# Side-chain swaps in a minibinder against a Meiothermus nucleotidyl transferase domain

The target was the polymerase nucleotidyl transferase domain-containing protein from Meiothermus.

Target sequence: MTIRERILKQLDALSPAQLAELLDDLEARTRPPLNKEAVLALREPIRALAQRYGVERLWLFGSVVRGTAQAGSDVDFLAQFARAKLEDRLDFKEGLEALLGWPVEVVEVAHLHPEVQESIWAEAVEL

Starting binder: MNRFQMRRYLYFTLRNVYGLPKSAATDLVLLYTEFAEGPLDFERIPRHIERFERRYGPRHEEGLRRGIEFILIQIARAKAAQ

Modelled complex:
Amino acid sequence: MTIRERILKQLDALSPAQLAELLDDLEARTRPPLNKEAVLALREPIRALAQRYGVERLWLFGSVVRGTAQAGSDVDFLAQFARAKLEDRLDFKEGLEALLGWPVEVVEVAHLHPEVQESIWAEAVEL
Amino acid sequence: MNRFQMRRYLYFTLRNVYGLPKSAATDLVLLYTEFAEGPLDFERIPRHIERFERRYGPRHEEGLRRGIEFILIQIARAKAAQ
Repeated sequence: MTIRERILKQLDALSPAQLAELLDDLEARTRPPLNKEAVLALREPIRALAQRYGVERLWLFGSVVRGTAQAGSDVDFLAQFARAKLEDRLDFKEGLEALLGWPVEVVEVAHLHPEVQESIWAEAVEL
Repeated sequence: MNRFQMRRYLYFTLRNVYGLPKSAATDLVLLYTEFAEGPLDFERIPRHIERFERRYGPRHEEGLRRGIEFILIQIARAKAAQ
């Protein structure tokens, strides 16, 4: 029995909740990662979202900028919030995820650990 | 323990002891930052907990319950020390 045949046989044993989780995992594993150009093509709606939630400055960093992103990689943003409440940080992250169709992490400048600041700033691309 | 060390400790505990995904651990550390390092707000805290339960609860119910309890305890400890 091939690996494919074994997988198909086991699908009959899964609950609807298990199937939903499996589908999410498969889509994440097979979806090509966003690249830097794809993110930058959305620069204007990203800026509009940032303005809505009080983000003064925004950068892209991490594997997307370095060109090393793989299936399952987050898109990493560094944000400087003007006067942020927790709600704004959470809403901004979810808004970016909806806009990009991809998992997003948002790191606040004020929360950067000193050990990583030099490397992040060396690669960061301002939006 | 300074603020960077505390956030790091909280994050790794949420990830490694309670098995939470990166996004949930990040959000719970932000909850700590908001209410341990700033003023308490007993109307907002339950609303954020409900938000986290909706977003992460379906896949992470037990880990999220324990992680929230852990973070609320840490907020309480931080306030008691001020």

All structures and binding outcomes here were predicted by a computer model, and none was measured.

## The target's L86, L90 and neighboring acids

Round 1 combined L31->V, F35->L and H48->R, and predicted affinity decreased sharply. In the starting design, L31 on binder helix 2 rested against the target's L86, which F35 only grazed. H48 on helix 3 lay against the target's L86 and E87 and hydrogen-bonded to E87. The variant could not be placed reliably, so its contacts were unknown. Shrinking two hydrophobic residues while adding a long arginine may have spoiled the fit around L86.

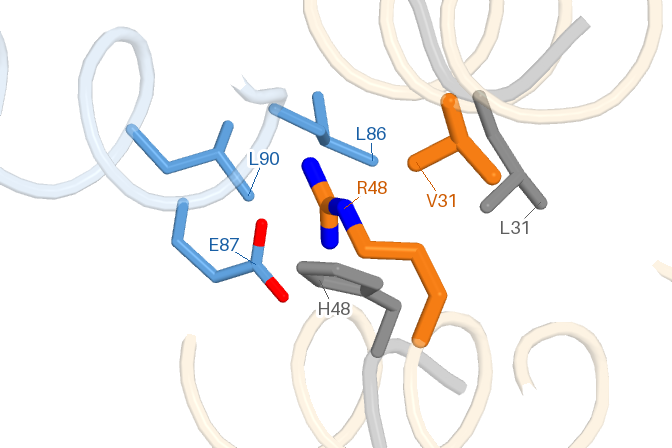
H48->R and L31->V overlaid on the earlier pose near target L86, E87 and L90, with old side chains gray, new ones orange and target residues blue. Here and below, any dashes link polar atoms that lie close in one sampled model; the discussion ignores those that don't recur across predictions.

Round 2 tried F4->M, L31->P and R51->N, which were predicted to impair binding severely and left the pose uncertain. F4 on helix 1 had covered the target's H111 through P114. R51 on helix 3 had lain across the target's L90 and formed salt bridges with D91 and E94, which a short, neutral asparagine cannot do. Proline could also have distorted helix 2, so there were several suspects.

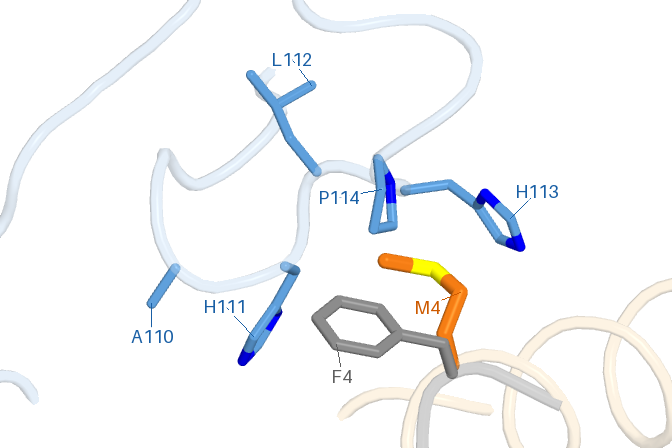
F4->M overlaid on the earlier pose beside target A110 through P114.

In round 3, R7->Q, T33->Q and R51->V ranked far worse, again without a dependable pose. R7 on helix 1 had leaned on the target's H111, and T33 on helix 2 had brushed it. Valine at 51 retained some hydrophobic surface but had neither the reach nor the charge to pair with the target's acids.

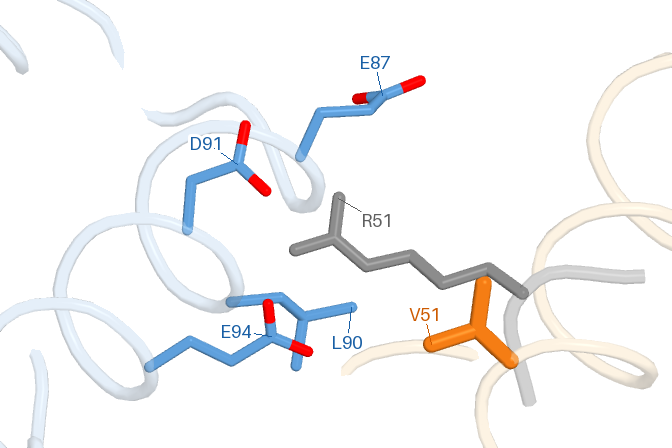
R51->V with target E87, L90, D91 and E94.

Round 4 brought R7->Q, D27->F and R51->N together, and the set was predicted to be strongly deleterious. D27 on helix 2 had sat against the target's L90 and paired with K93. Phenylalanine might seem a good neighbor for leucine, but it gave up that charge pair while R51->N removed the adjacent ones. With no credible pose, the lost salt bridges were only a likely explanation.

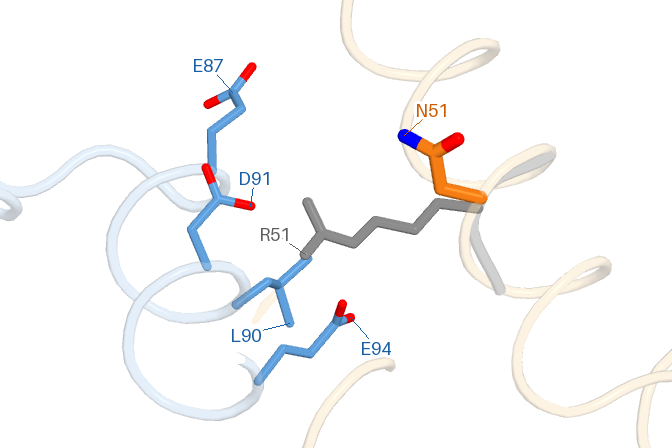
R51->N overlaid on the earlier pose near target L90, D91 and E94.

## The E105 strand and the surrounding helices

Round 5 introduced T26->S and Q74->E, and the variant came out ahead in the prediction. T26 on helix 2 had scarcely reached the target's E105, whereas serine hydrogen-bonded to it, a natural role for a small hydroxyl beside a carboxylate. Position 74 on helix 4 had no lasting target contact in either form. Binder R59, on helix 3, also gained a hydrogen bond to the backbone of target A20. Both swaps were carried forward as the template, the best design so far.

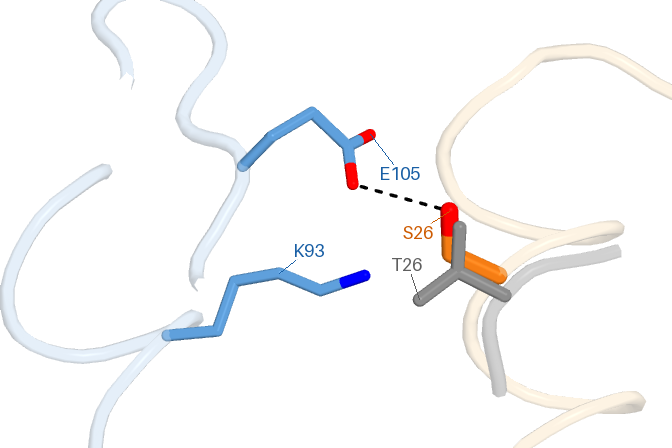
T26->S beside target K93 and E105.

With R51->G, R55->K and P58->I in round 6, all on helix 3, predicted affinity fell steeply and the binder had no trustworthy placement. R55 had paired with the target's E94 and E97, while P58 only skimmed A17. Lysine preserved the charge at 55, but glycine erased the side chain at 51 and tends to destabilize helices, making it the more obvious suspect.

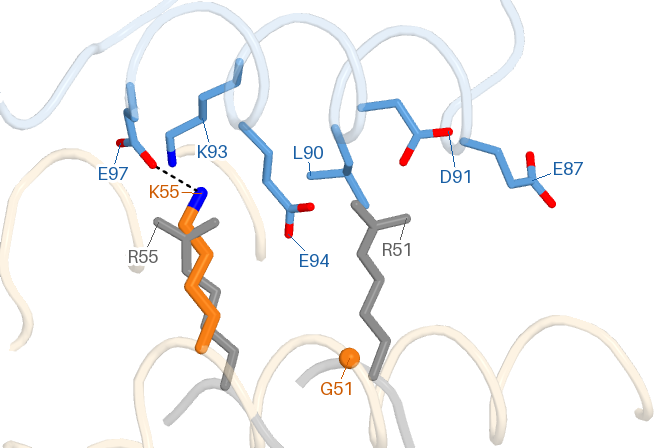
R55->K and R51->G near target L90, D91, K93, E94 and E97.

Round 7 tested R8->L, E34->S and R59->P, which came out far behind in the prediction. On helix 1, L8 still touched the target's H113 but lost the salt bridge to E115. On helix 2, E34 had hydrogen-bonded to the backbone of target L86 and paired with R89. Serine kept contact with L86, but offered only a hydrogen bond to R89 and none to that backbone. P59 gave up the contacts with target A20 and the salt bridge to D24, and binder L31 came off L86. The polar losses across the interface probably added up.

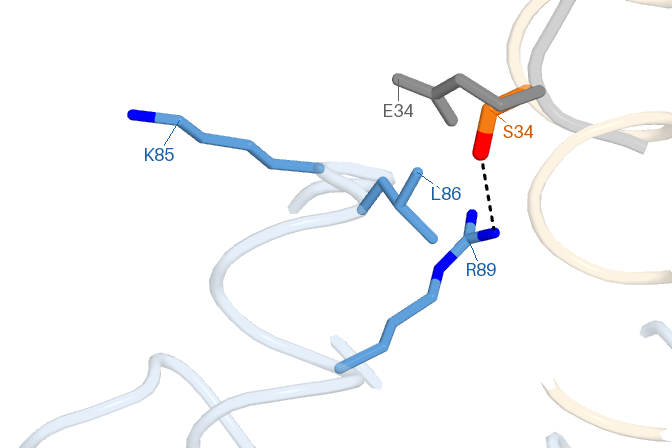
E34->S next to target K85, L86 and R89.

Round 8 paired S26->T with I73->T and was predicted to be neutral, leaving the template unchanged. Position 73 on helix 4 stayed clear of the target, and binder R59 traded its contacts with target A20 for a salt bridge to target E27. This time the restored threonine also hydrogen-bonded to the target's E105. Either small hydroxyl apparently suited the site, so the round 5 gain could not safely be credited to serine.

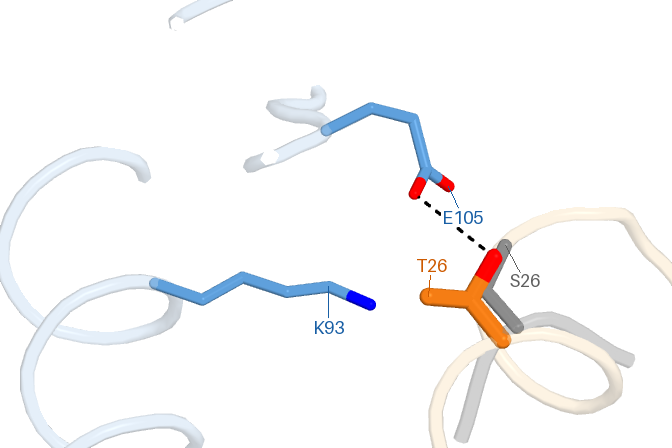
S26->T beside target K93 and E105.

## The H111 to E115 stretch and the central charge pairs

Round 9 made the swaps F4->Q, H48->N and I49->V, which together were predicted to improve binding. Q4 covered less of the target than phenylalanine had, but it touched H113 and hydrogen-bonded to the backbone of L112. N48 kept histidine's contacts with target L86 and E87, including the hydrogen bond, and position 49 on helix 3 made no steady contact either way. Binder L31 and T33 drew away from target L86 and H111, respectively. The new backbone bond may have helped, although the contacts did not settle the cause. All three swaps entered the template.

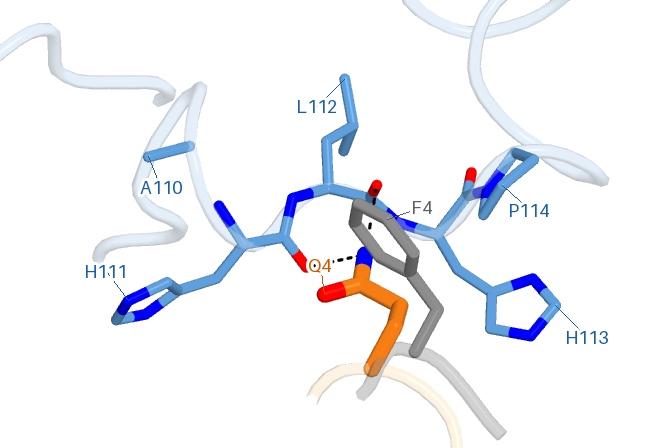
F4->Q against target A110 through P114.

In round 10, K22->D and D27->S ranked much worse, and the model could not settle on a pose. K22 on helix 2 had rested on the target's E105, so aspartate would have put an acid near another acid. Serine at 27 could not supply the salt bridge to target K93. Both swaps plausibly weakened the charge match.

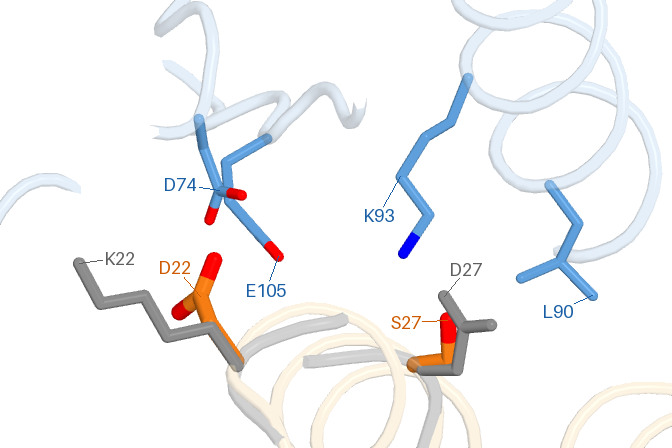
K22->D and D27->S overlaid on the earlier pose near target D74, L90, K93 and E105.

Round 11 combined R7->Q, S26->E and T33->I, and predicted affinity decreased substantially. Q7 and I33 both contacted the target's H111. E26 gained a salt bridge to target K93, but replaced the hydrogen bond to E105 with a close approach of like charges. Binder R8 also lost its pairing with target E115, and binder S23 its backbone hydrogen bond to E105. The new salt bridge apparently could not offset the repulsion and these losses.

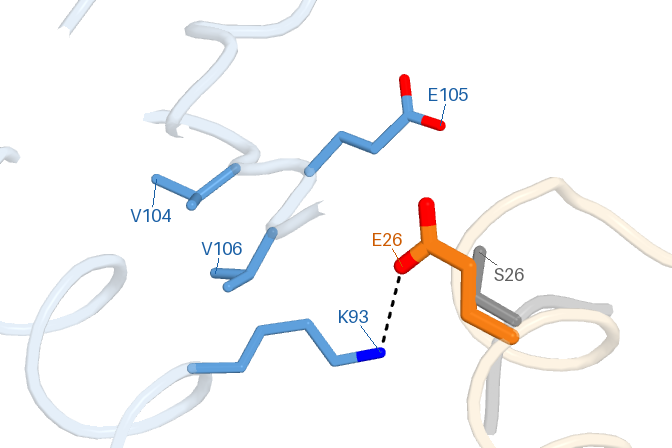
S26->E among target K93, V104, E105 and V106.

Q4->L, R44->K and R55->K, in round 12, were predicted to be highly deleterious. L4 touched the target's H111 but lost H113 and the backbone bond to L112. On helix 3, K55 retained the salt bridges to target E94 and E97, whereas K44 hardly reached E87, with which arginine had paired. Binder R47 picked up that pairing, but E34 lost its bond to the target's L86 backbone and N48 no longer lay against E87. Keeping the same charges had not preserved the local geometry.

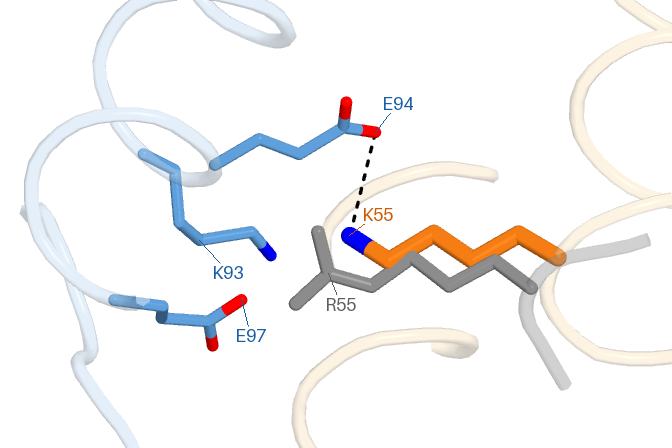
R55->K near target K93, E94 and E97.

Round 13 tried R51->K and P58->W, and the variant fell far behind in the prediction. K51 still lay on the target's L90 and paired with D91, but missed E94. W58 found no lasting contact where proline had grazed target P16. The pose shifted, and although helix 1 made some new contacts, R7 left target H111 and R8 lost E115. Arginine's broad guanidinium group may be better at spanning neighboring acids, though the bulky tryptophan could also have contributed.

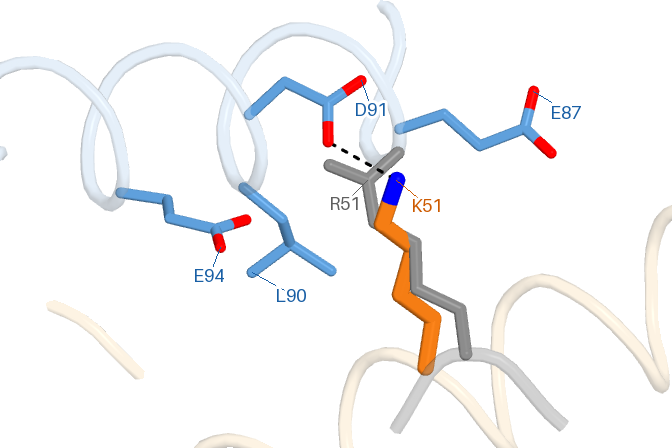
R51->K with target E87, L90, D91 and E94.

## Binder helix 1 and the start of helix 2

Round 14 changed helix 1 with R3->P, Q4->Y and Q5->E, and predicted affinity increased. Y4 gave up glutamine's backbone bond but restored broad contact with the target's H111, L112, H113 and P114, a surface of rings well suited to an aromatic side chain. Position 5, previously out of contact, now hydrogen-bonded to target H113, despite bringing an acid near E115. Position 3 remained off the interface. The ring and the new bond were both plausible contributors, and all three swaps joined the template.

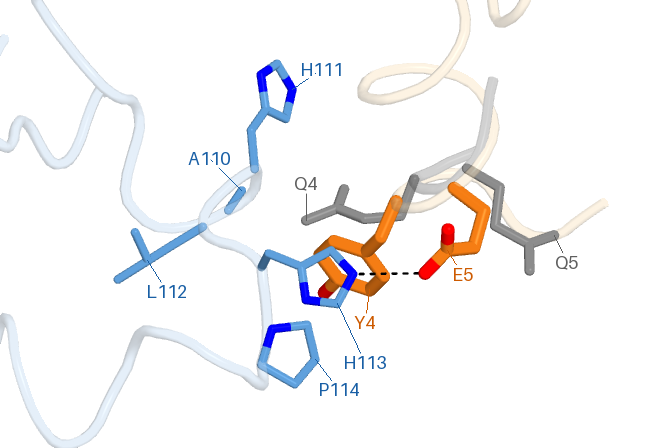
Q4->Y and Q5->E against target A110 through P114.

In round 15, R8->Q and S23->R ranked worse. Q8 lost arginine's contact with target H113 and its salt bridge to E115, and binder E5 lost its bond to H113. On helix 2, S23 had hydrogen-bonded to target K93 and made backbone hydrogen bonds with K93 and E105, while R23 reached over to pair with E97 instead. Binder S26 gained a bond to target K93 and E34 a salt bridge to R89, but these gains seemingly did not cover the losses.

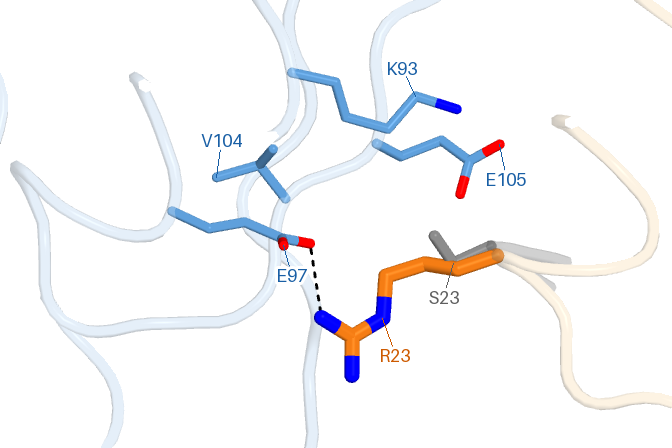
S23->R near target K93, E97, V104 and E105.

Round 16 combined Y4->H, K22->E and F35->M, which were predicted to impair binding heavily. H4 held none of tyrosine's contacts with the target, and M35 lost the faint touch on target L86. K22 had been just within reach of the target's D74 and E105, but E22 lay against V107 in a shifted pose. Some new contacts formed, while binder E5 and R7 let go of target H113 and H111. Charge repulsion at 22 and a smaller ring at 4 could each have encouraged the shift.

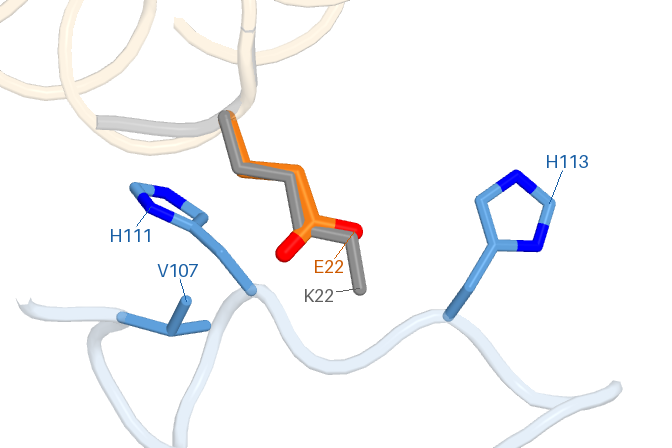
K22->E with the old binder overlaid on the new pose, near target V107, H111 and H113.

Round 17 tested K22->E, D27->E and Y56->E, and the design ranked far worse, with no reliable pose. Y56 on helix 3 had only brushed the target's K93. E27 kept the charge that had paired with that lysine, but on a longer side chain, and E22 again reversed the charge near target D74 and E105. The extra negative charge probably suited this largely acidic surface poorly.

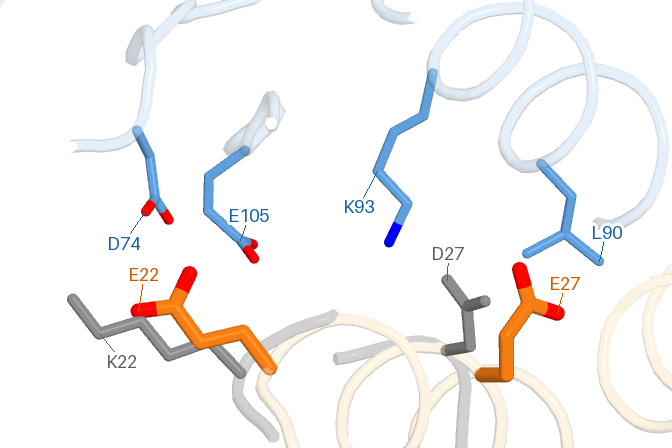
D27->E and K22->E overlaid on the earlier pose near target D74, L90, K93 and E105.

## The whole interface

The best design was the round 14 template, which ranked far better than the start and had a confidently predicted interface. Relative to the starting binder, it carried R3->P, F4->Y, Q5->E, T26->S, H48->N, I49->V and Q74->E.

Final binder: MNPYEMRRYLYFTLRNVYGLPKSAASDLVLLYTEFAEGPLDFERIPRNVERFERRYGPRHEEGLRRGIEFILIEIARAKAAQ

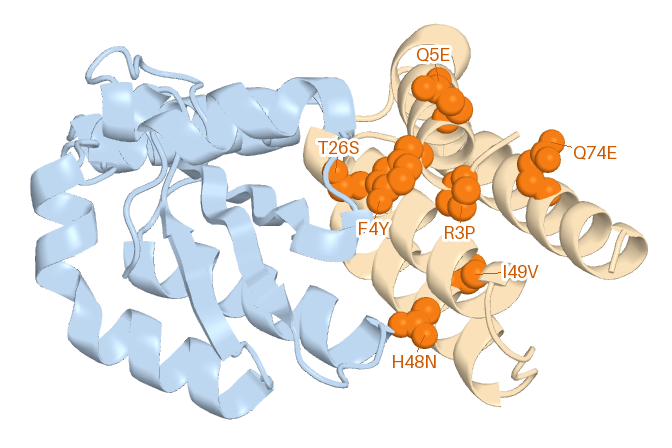
The final complex, with the target pale blue, the binder pale orange and side chains that differ from the start as orange spheres.

Because swaps always came in groups, the preferences at single positions remain inferences. The predictions favored covering the target's L86 and L90 with binder L30, F52 and the stems of nearby polar side chains, surrounded by matching charges. Binder R44, R51 and R55 met the target's E87, D91, E94 and E97, and R59 reached D24. Binder D27 paired with target K93, E34 bonded to the L86 backbone, and a compact polar residue at 48 bonded to E87.

Near the target's K93 and E105, the predictions favored serine at binder position 23 and serine or threonine at 26. Along the target's H111 to E115 stretch, they favored Y4 backed by E5, R7 and R8, although glutamine at 4 also appeared in a design that ranked better.

The changes to avoid, on these predictions, were acids at binder positions 22 and 26 and replacements of R51, D27, R7 or R8. Every variant containing one ranked worse, even where the swap at 51 or 27 kept the original charge.